Researcher: This site on a STAS domain-containing protein from Actinomycetes mixes greasy leucines with charged aspartates, so a binder has to cover one without leaving the other buried and unpaired.

The target sequence is: MGLAGARGVVRLVNTSGRGVLCLAGDVTEQVVAEFHTDHGREPHPVDAVDAGSVTAPSPAALDLVLDHLDAAARQGRVITVRRSPAVVRLLATARRT

The starting nanobody is: QVQLVESGGALVQPGGSLRLSCAASGFILGFSSTRWYRQAPGKEREWVAGILDGYGFTKYEDSVKGRFTISRDDARNTVYLQMNSLKPEDTAVYYCAKLVLDVDHTHAKYWGQGTQVTVSS

How do they meet?

Modeller: The nanobody's R35 and K59 form salt bridges with target D63 and D67, and its K109 pairs with target D70. Its three binding loops, CDR1 to CDR3, cover the helical surface nearby. These structures, and every gain, loss or tie in binding, are computed rather than measured.

Researcher: What does H105G in CDR3 do?

Modeller: It is predicted to bind far better and becomes the best design so far. Histidine and glycine both just graze target V81 and R83, but neighbouring binder D104 gains a backbone hydrogen bond to R83. Glycine's small size and flexibility probably let the loop settle against the target.

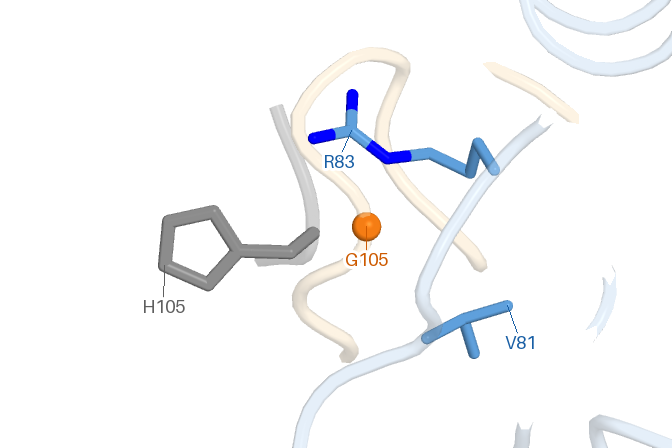
H105G beside target V81 and R83, with the old side chain in gray, the new residue in orange and target residues in blue. In every panel, a dashed line is a polar contact in that particular model; the description keeps to bonds found in a majority of the models.

Researcher: And adding L99Y in the same loop?

Modeller: Predicted affinity is far lower, so leucine stays. Tyrosine keeps the contacts with target L66 and D70 and adds a hydrogen bond to D70, but binder I28 and L29 lose contact with target T97 and R95. The bulky ring may shift how the nanobody sits.

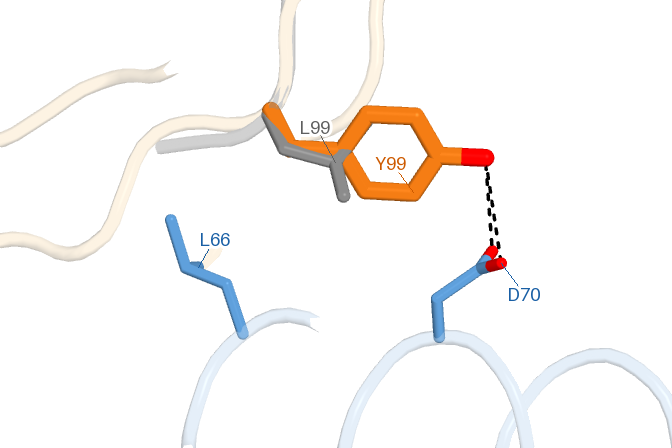
L99Y with target L66 and D70.

Researcher: What about I28T in CDR1?

Modeller: Predicted affinity is about the same, and I28 stays. Packing against target T97 and a backbone hydrogen bond with target R96 give way to a hydrogen bond to T97, plausibly an even trade.

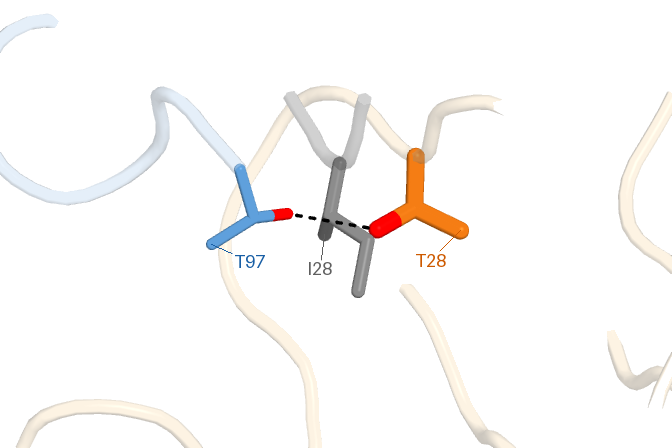
I28T next to target T97.

Researcher: How does G105L fare?

Modeller: It is predicted to bind worse, so glycine is kept. Leucine lies more fully against target V81 and R83, but binder D104 loses its backbone bond to R83, and binder L29 leaves target R95. Like histidine, leucine seems to obstruct the backbone's approach.

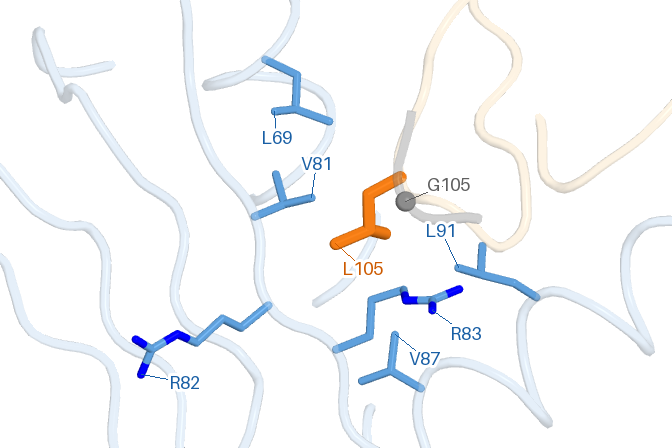
G105L among target residues including V81 and R83.

Researcher: What happens with D104E+H107Y, both in CDR3?

Modeller: Predicted affinity is higher, and both are carried forward. Position 104 keeps its backbone bond to target R83. Where histidine rests on target L69, tyrosine spans L66, L69, D70 and A73 and hydrogen-bonds to D70, though binder L99 and V103 lose contact with target L66 and A92. Broader coverage of the helix may explain the gain, but this candidate doesn't separate the mutations.

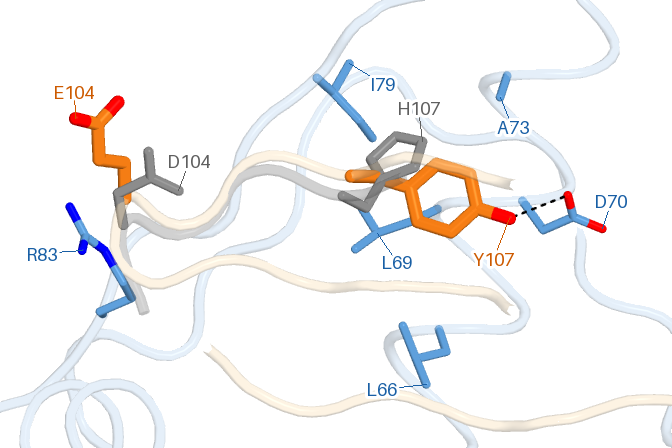
D104E+H107Y with target L66, L69, D70, A73 and R83.

Researcher: And V103I, nearby in CDR3?

Modeller: It is predicted to bind about as well, so valine remains. Both residues touch target L91 and bond through the backbone to target R83. Isoleucine also reaches target A92, without evident benefit.

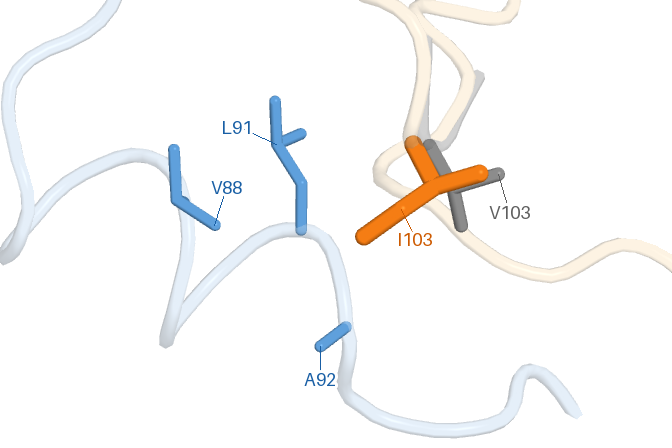
V103I near target V88, L91 and A92.

Researcher: What does S32P do in CDR1?

Modeller: Predicted affinity is lower, and serine stays. A faint contact with target L66 disappears, which hardly explains the result. Proline restricts the backbone and lacks an amide hydrogen, so it may distort the loop.

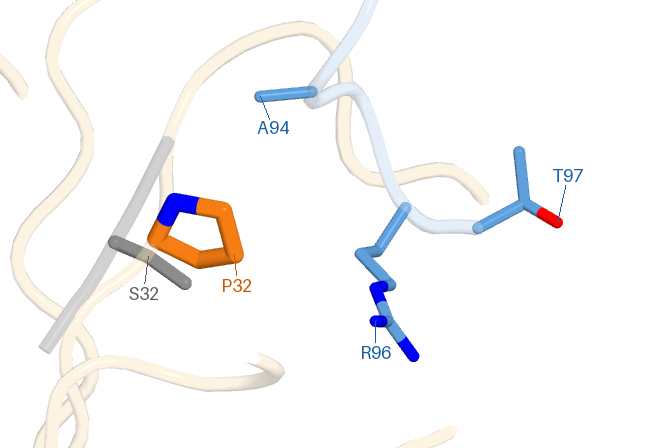
S32P with target A94, R96 and T97.

Researcher: How about I28S?

Modeller: Predicted binding hardly changes, and the mutation is set aside. Isoleucine leans on target T97, while serine only brushes target R95 and R96. Packing against this tail appears to count for little.

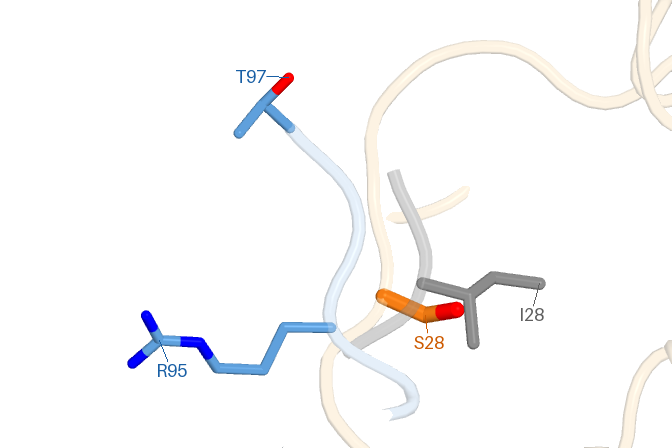
I28S beside target R95 and T97.

Researcher: What about F31I+T106A, in CDR1 and CDR3?

Modeller: This candidate is predicted to bind better and is now the best design so far. Isoleucine retains phenylalanine's contacts with target L62 and L91 but gives up L66. Position 106 only skims target T80 either way. A smaller hydrophobic residue might fit better among the leucines, but the contacts don't explain the gain, and neither mutation can take sole credit.

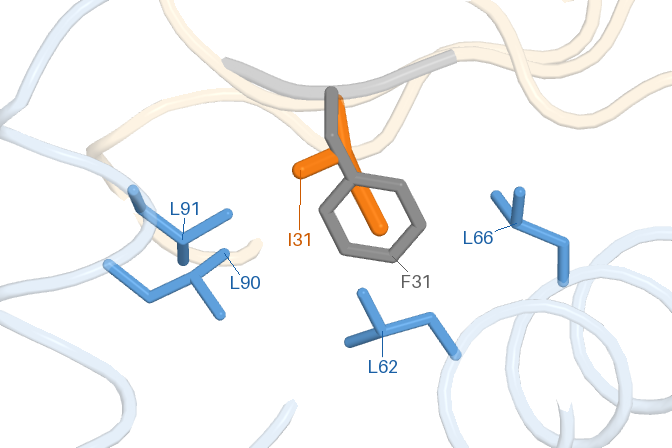
F31I among target L62, L66, L90 and L91.

Researcher: And I28T+E104D on that design?

Modeller: Predicted affinity holds level, so neither is kept. Threonine replaces glancing contacts with target R95 and T97 with a backbone bond to R96. Either acid at 104 bonds to target R83 through its backbone, which hints that H107Y matters more in the earlier pair.

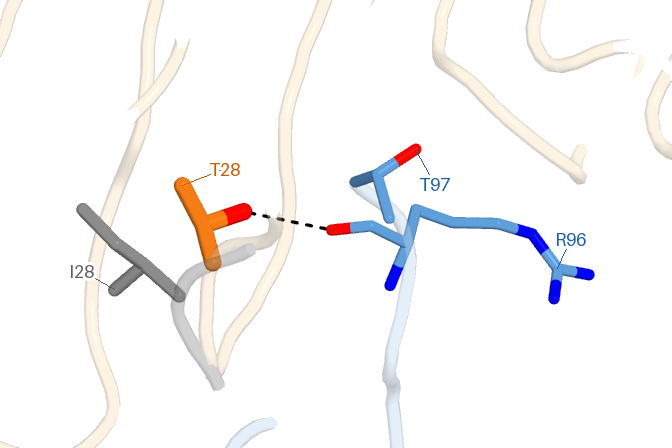
I28T with target R96 and T97.

Researcher: What does F57Y+V103I give, pairing CDR2 with CDR3?

Modeller: Similar predicted affinity, and the design stays as it is. Both rings at 57 cover target P59, A60 and D63, and position 103 keeps its contacts with target R83 and L91. The added hydroxyl finds no evident partner.

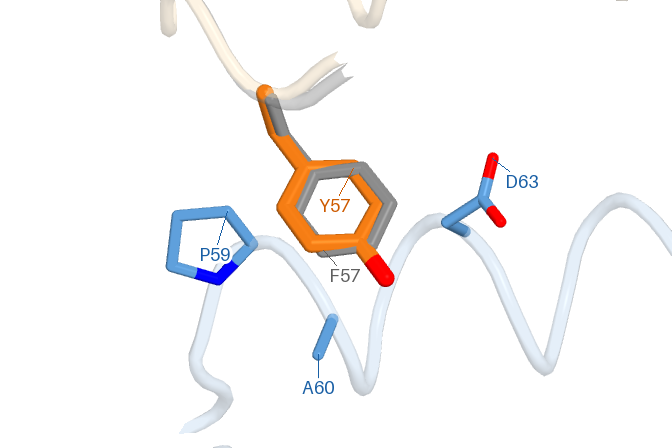
F57Y against target P59, A60 and D63.

Researcher: And F27R in CDR1?

Modeller: It is predicted to bind much the same and isn't adopted. Phenylalanine scarcely reaches target T97, while arginine sits near the likewise positive target R96. Water or movement of the tail may soften that repulsion.

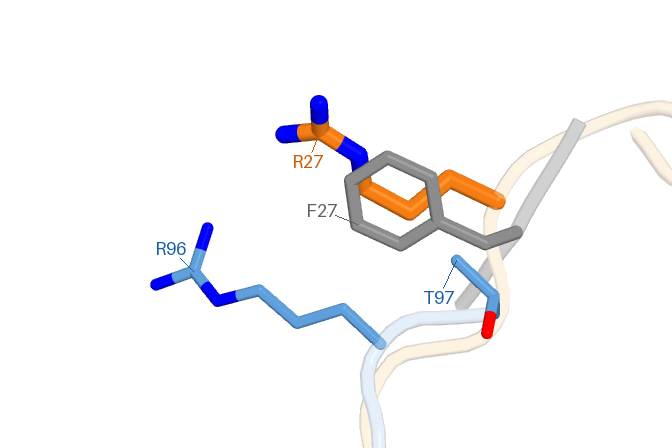
F27R near target R96 and T97.

Researcher: How does I31L+L99S compare?

Modeller: It is predicted to bind worse, so both are dropped. Position 31 keeps target L62 but exchanges L91 for L66. At 99, leucine's packing against target D70 dwindles to light contact with L66 and D70, although binder L101 picks up target L69. Serine may leave a gap, but either mutation could be responsible.

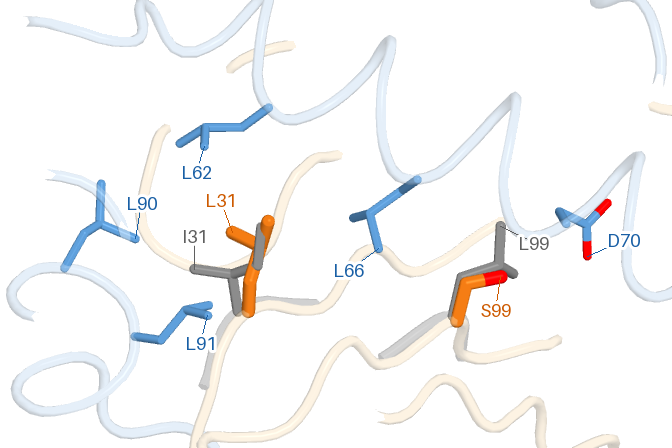
I31L+L99S with target L62, L66, D70 and L91.

Researcher: What about L99W+Y107K?

Modeller: Predicted affinity is far lower, and neither goes forward. Tryptophan still meets target D70, adding a hydrogen bond there and contact with A73. Lysine keeps target L69 and bonds to the I79 backbone, but abandons tyrosine's contacts with L66, D70 and A73. Binder G105 loses a backbone bond with target V81, and binder K109 loses packing against D70. Gains elsewhere, including a salt bridge from binder R35 to target D70, don't compensate. Together the mutations probably displace CDR3.

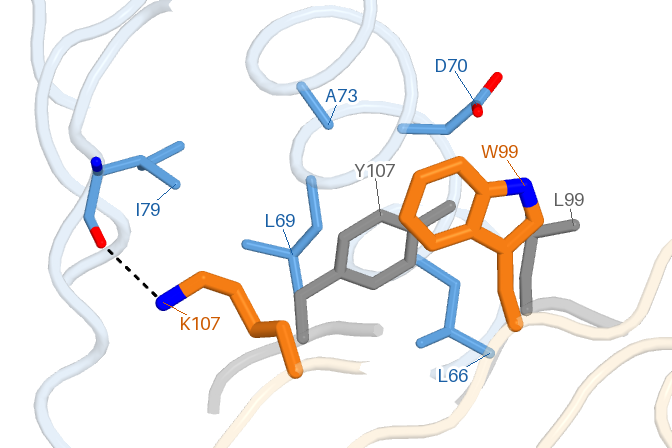
L99W+Y107K with target L66, L69, D70, A73 and I79.

Researcher: And V103L?

Modeller: Predicted binding is essentially unchanged, so valine stays. Leucine preserves the contacts with target R83 and L91 and adds A92. Valine apparently supplies enough hydrophobic surface already.

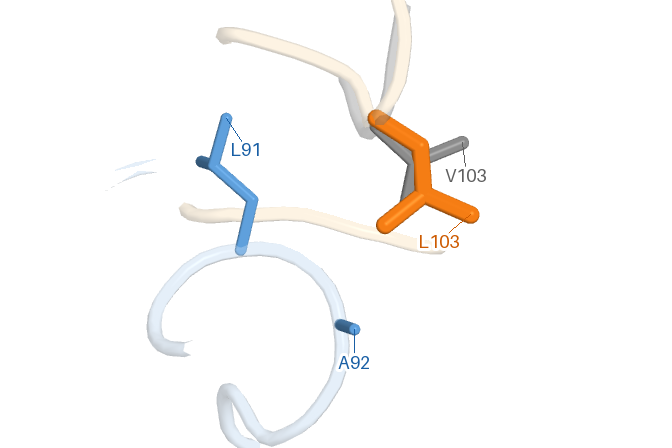
V103L beside target L91 and A92.

Researcher: What does Y55V+F57W do in CDR2?

Modeller: The pair is predicted to bind about equally well and isn't retained. Valine keeps target P59 but loses L62, while tryptophan covers target P59, A60 and D63 as phenylalanine does. This patch seems tolerant of size, unless the two effects cancel.

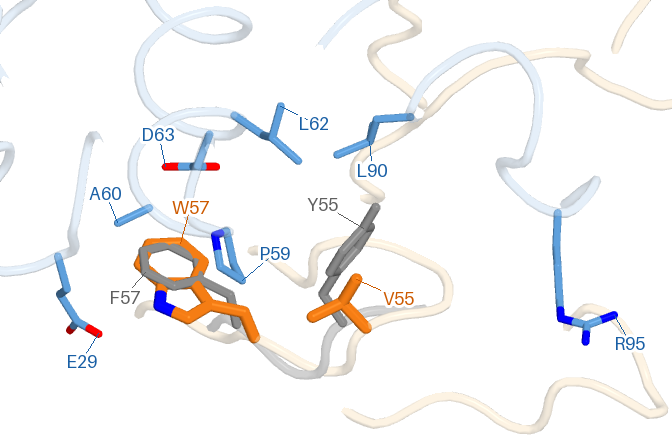
Y55V+F57W around target P59, A60, L62 and D63.

Researcher: And F57Y+Y107F?

Modeller: Predicted affinity is comparable, leaving the best design so far in place. Position 57 keeps its contacts. Phenylalanine at 107 loses the hydrogen bond to target D70 yet still spans L66, L69, D70 and A73, suggesting that the ring matters more than its hydroxyl.

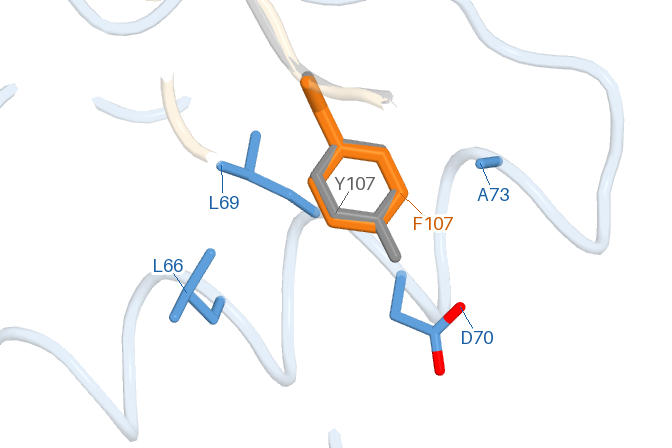
Y107F against target L66, L69, D70 and A73.

Researcher: What about L52D in CDR2?

Modeller: It is predicted to bind worse, so leucine remains. Leucine nestles against target P59 and L62, whereas aspartate makes no lasting contact. Binder Y55 also loses target L62, though binder L99 regains target L66. A negative charge probably suits neither this nonpolar patch nor the nearby target D63.

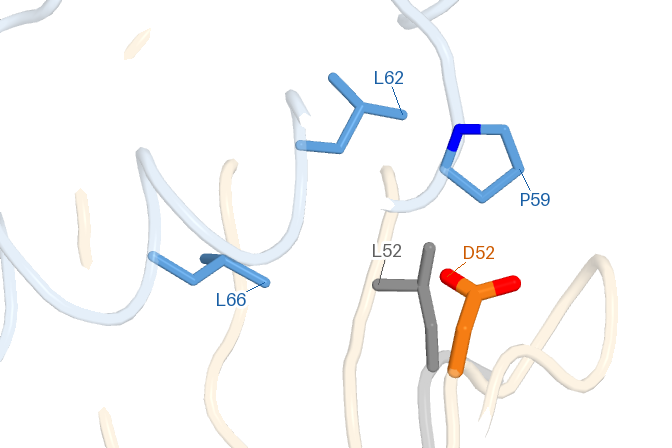
L52D with target P59, L62 and L66.

Researcher: Which candidate is best overall?

Modeller: The one carrying F31I+D104E+H105G+T106A+H107Y. It is predicted to bind far better than the start, with a confidently modelled interface.

Its sequence is: QVQLVESGGALVQPGGSLRLSCAASGFILGISSTRWYRQAPGKEREWVAGILDGYGFTKYEDSVKGRFTISRDDARNTVYLQMNSLKPEDTAVYYCAKLVLDVEGAYAKYWGQGTQVTVSS

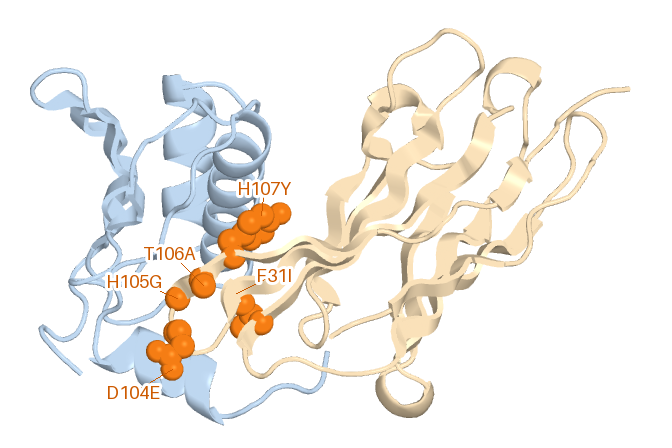
The final complex, with the target pale blue, the binder pale orange and side chains that differ from the start as orange spheres.

Researcher: So what does this target want from a binder?

Modeller: The predictions favor a CDR3 whose backbone, at 103 to 105, hydrogen-bonds to target V81 and R83, with glycine at 105. They favor tyrosine or phenylalanine at 107 across the target helix from L66 to A73, and leucine at 99 beside it. Hydrophobic binder residues I31, L52, L101 and V103 cover target P59, L62, V81 and L91. Binder R35, K59 and K109 pair with the target's aspartates, though no candidate varies them.

There appears to be latitude at binder 27 and 28, among aromatics at 57 and among branched hydrophobic residues at 103. The predictions argue against bulk at 105, large rings at 99, proline at 32 and an acid at 52. Serine at 99 and lysine at 107 are also suspect, although each appears only alongside another mutation.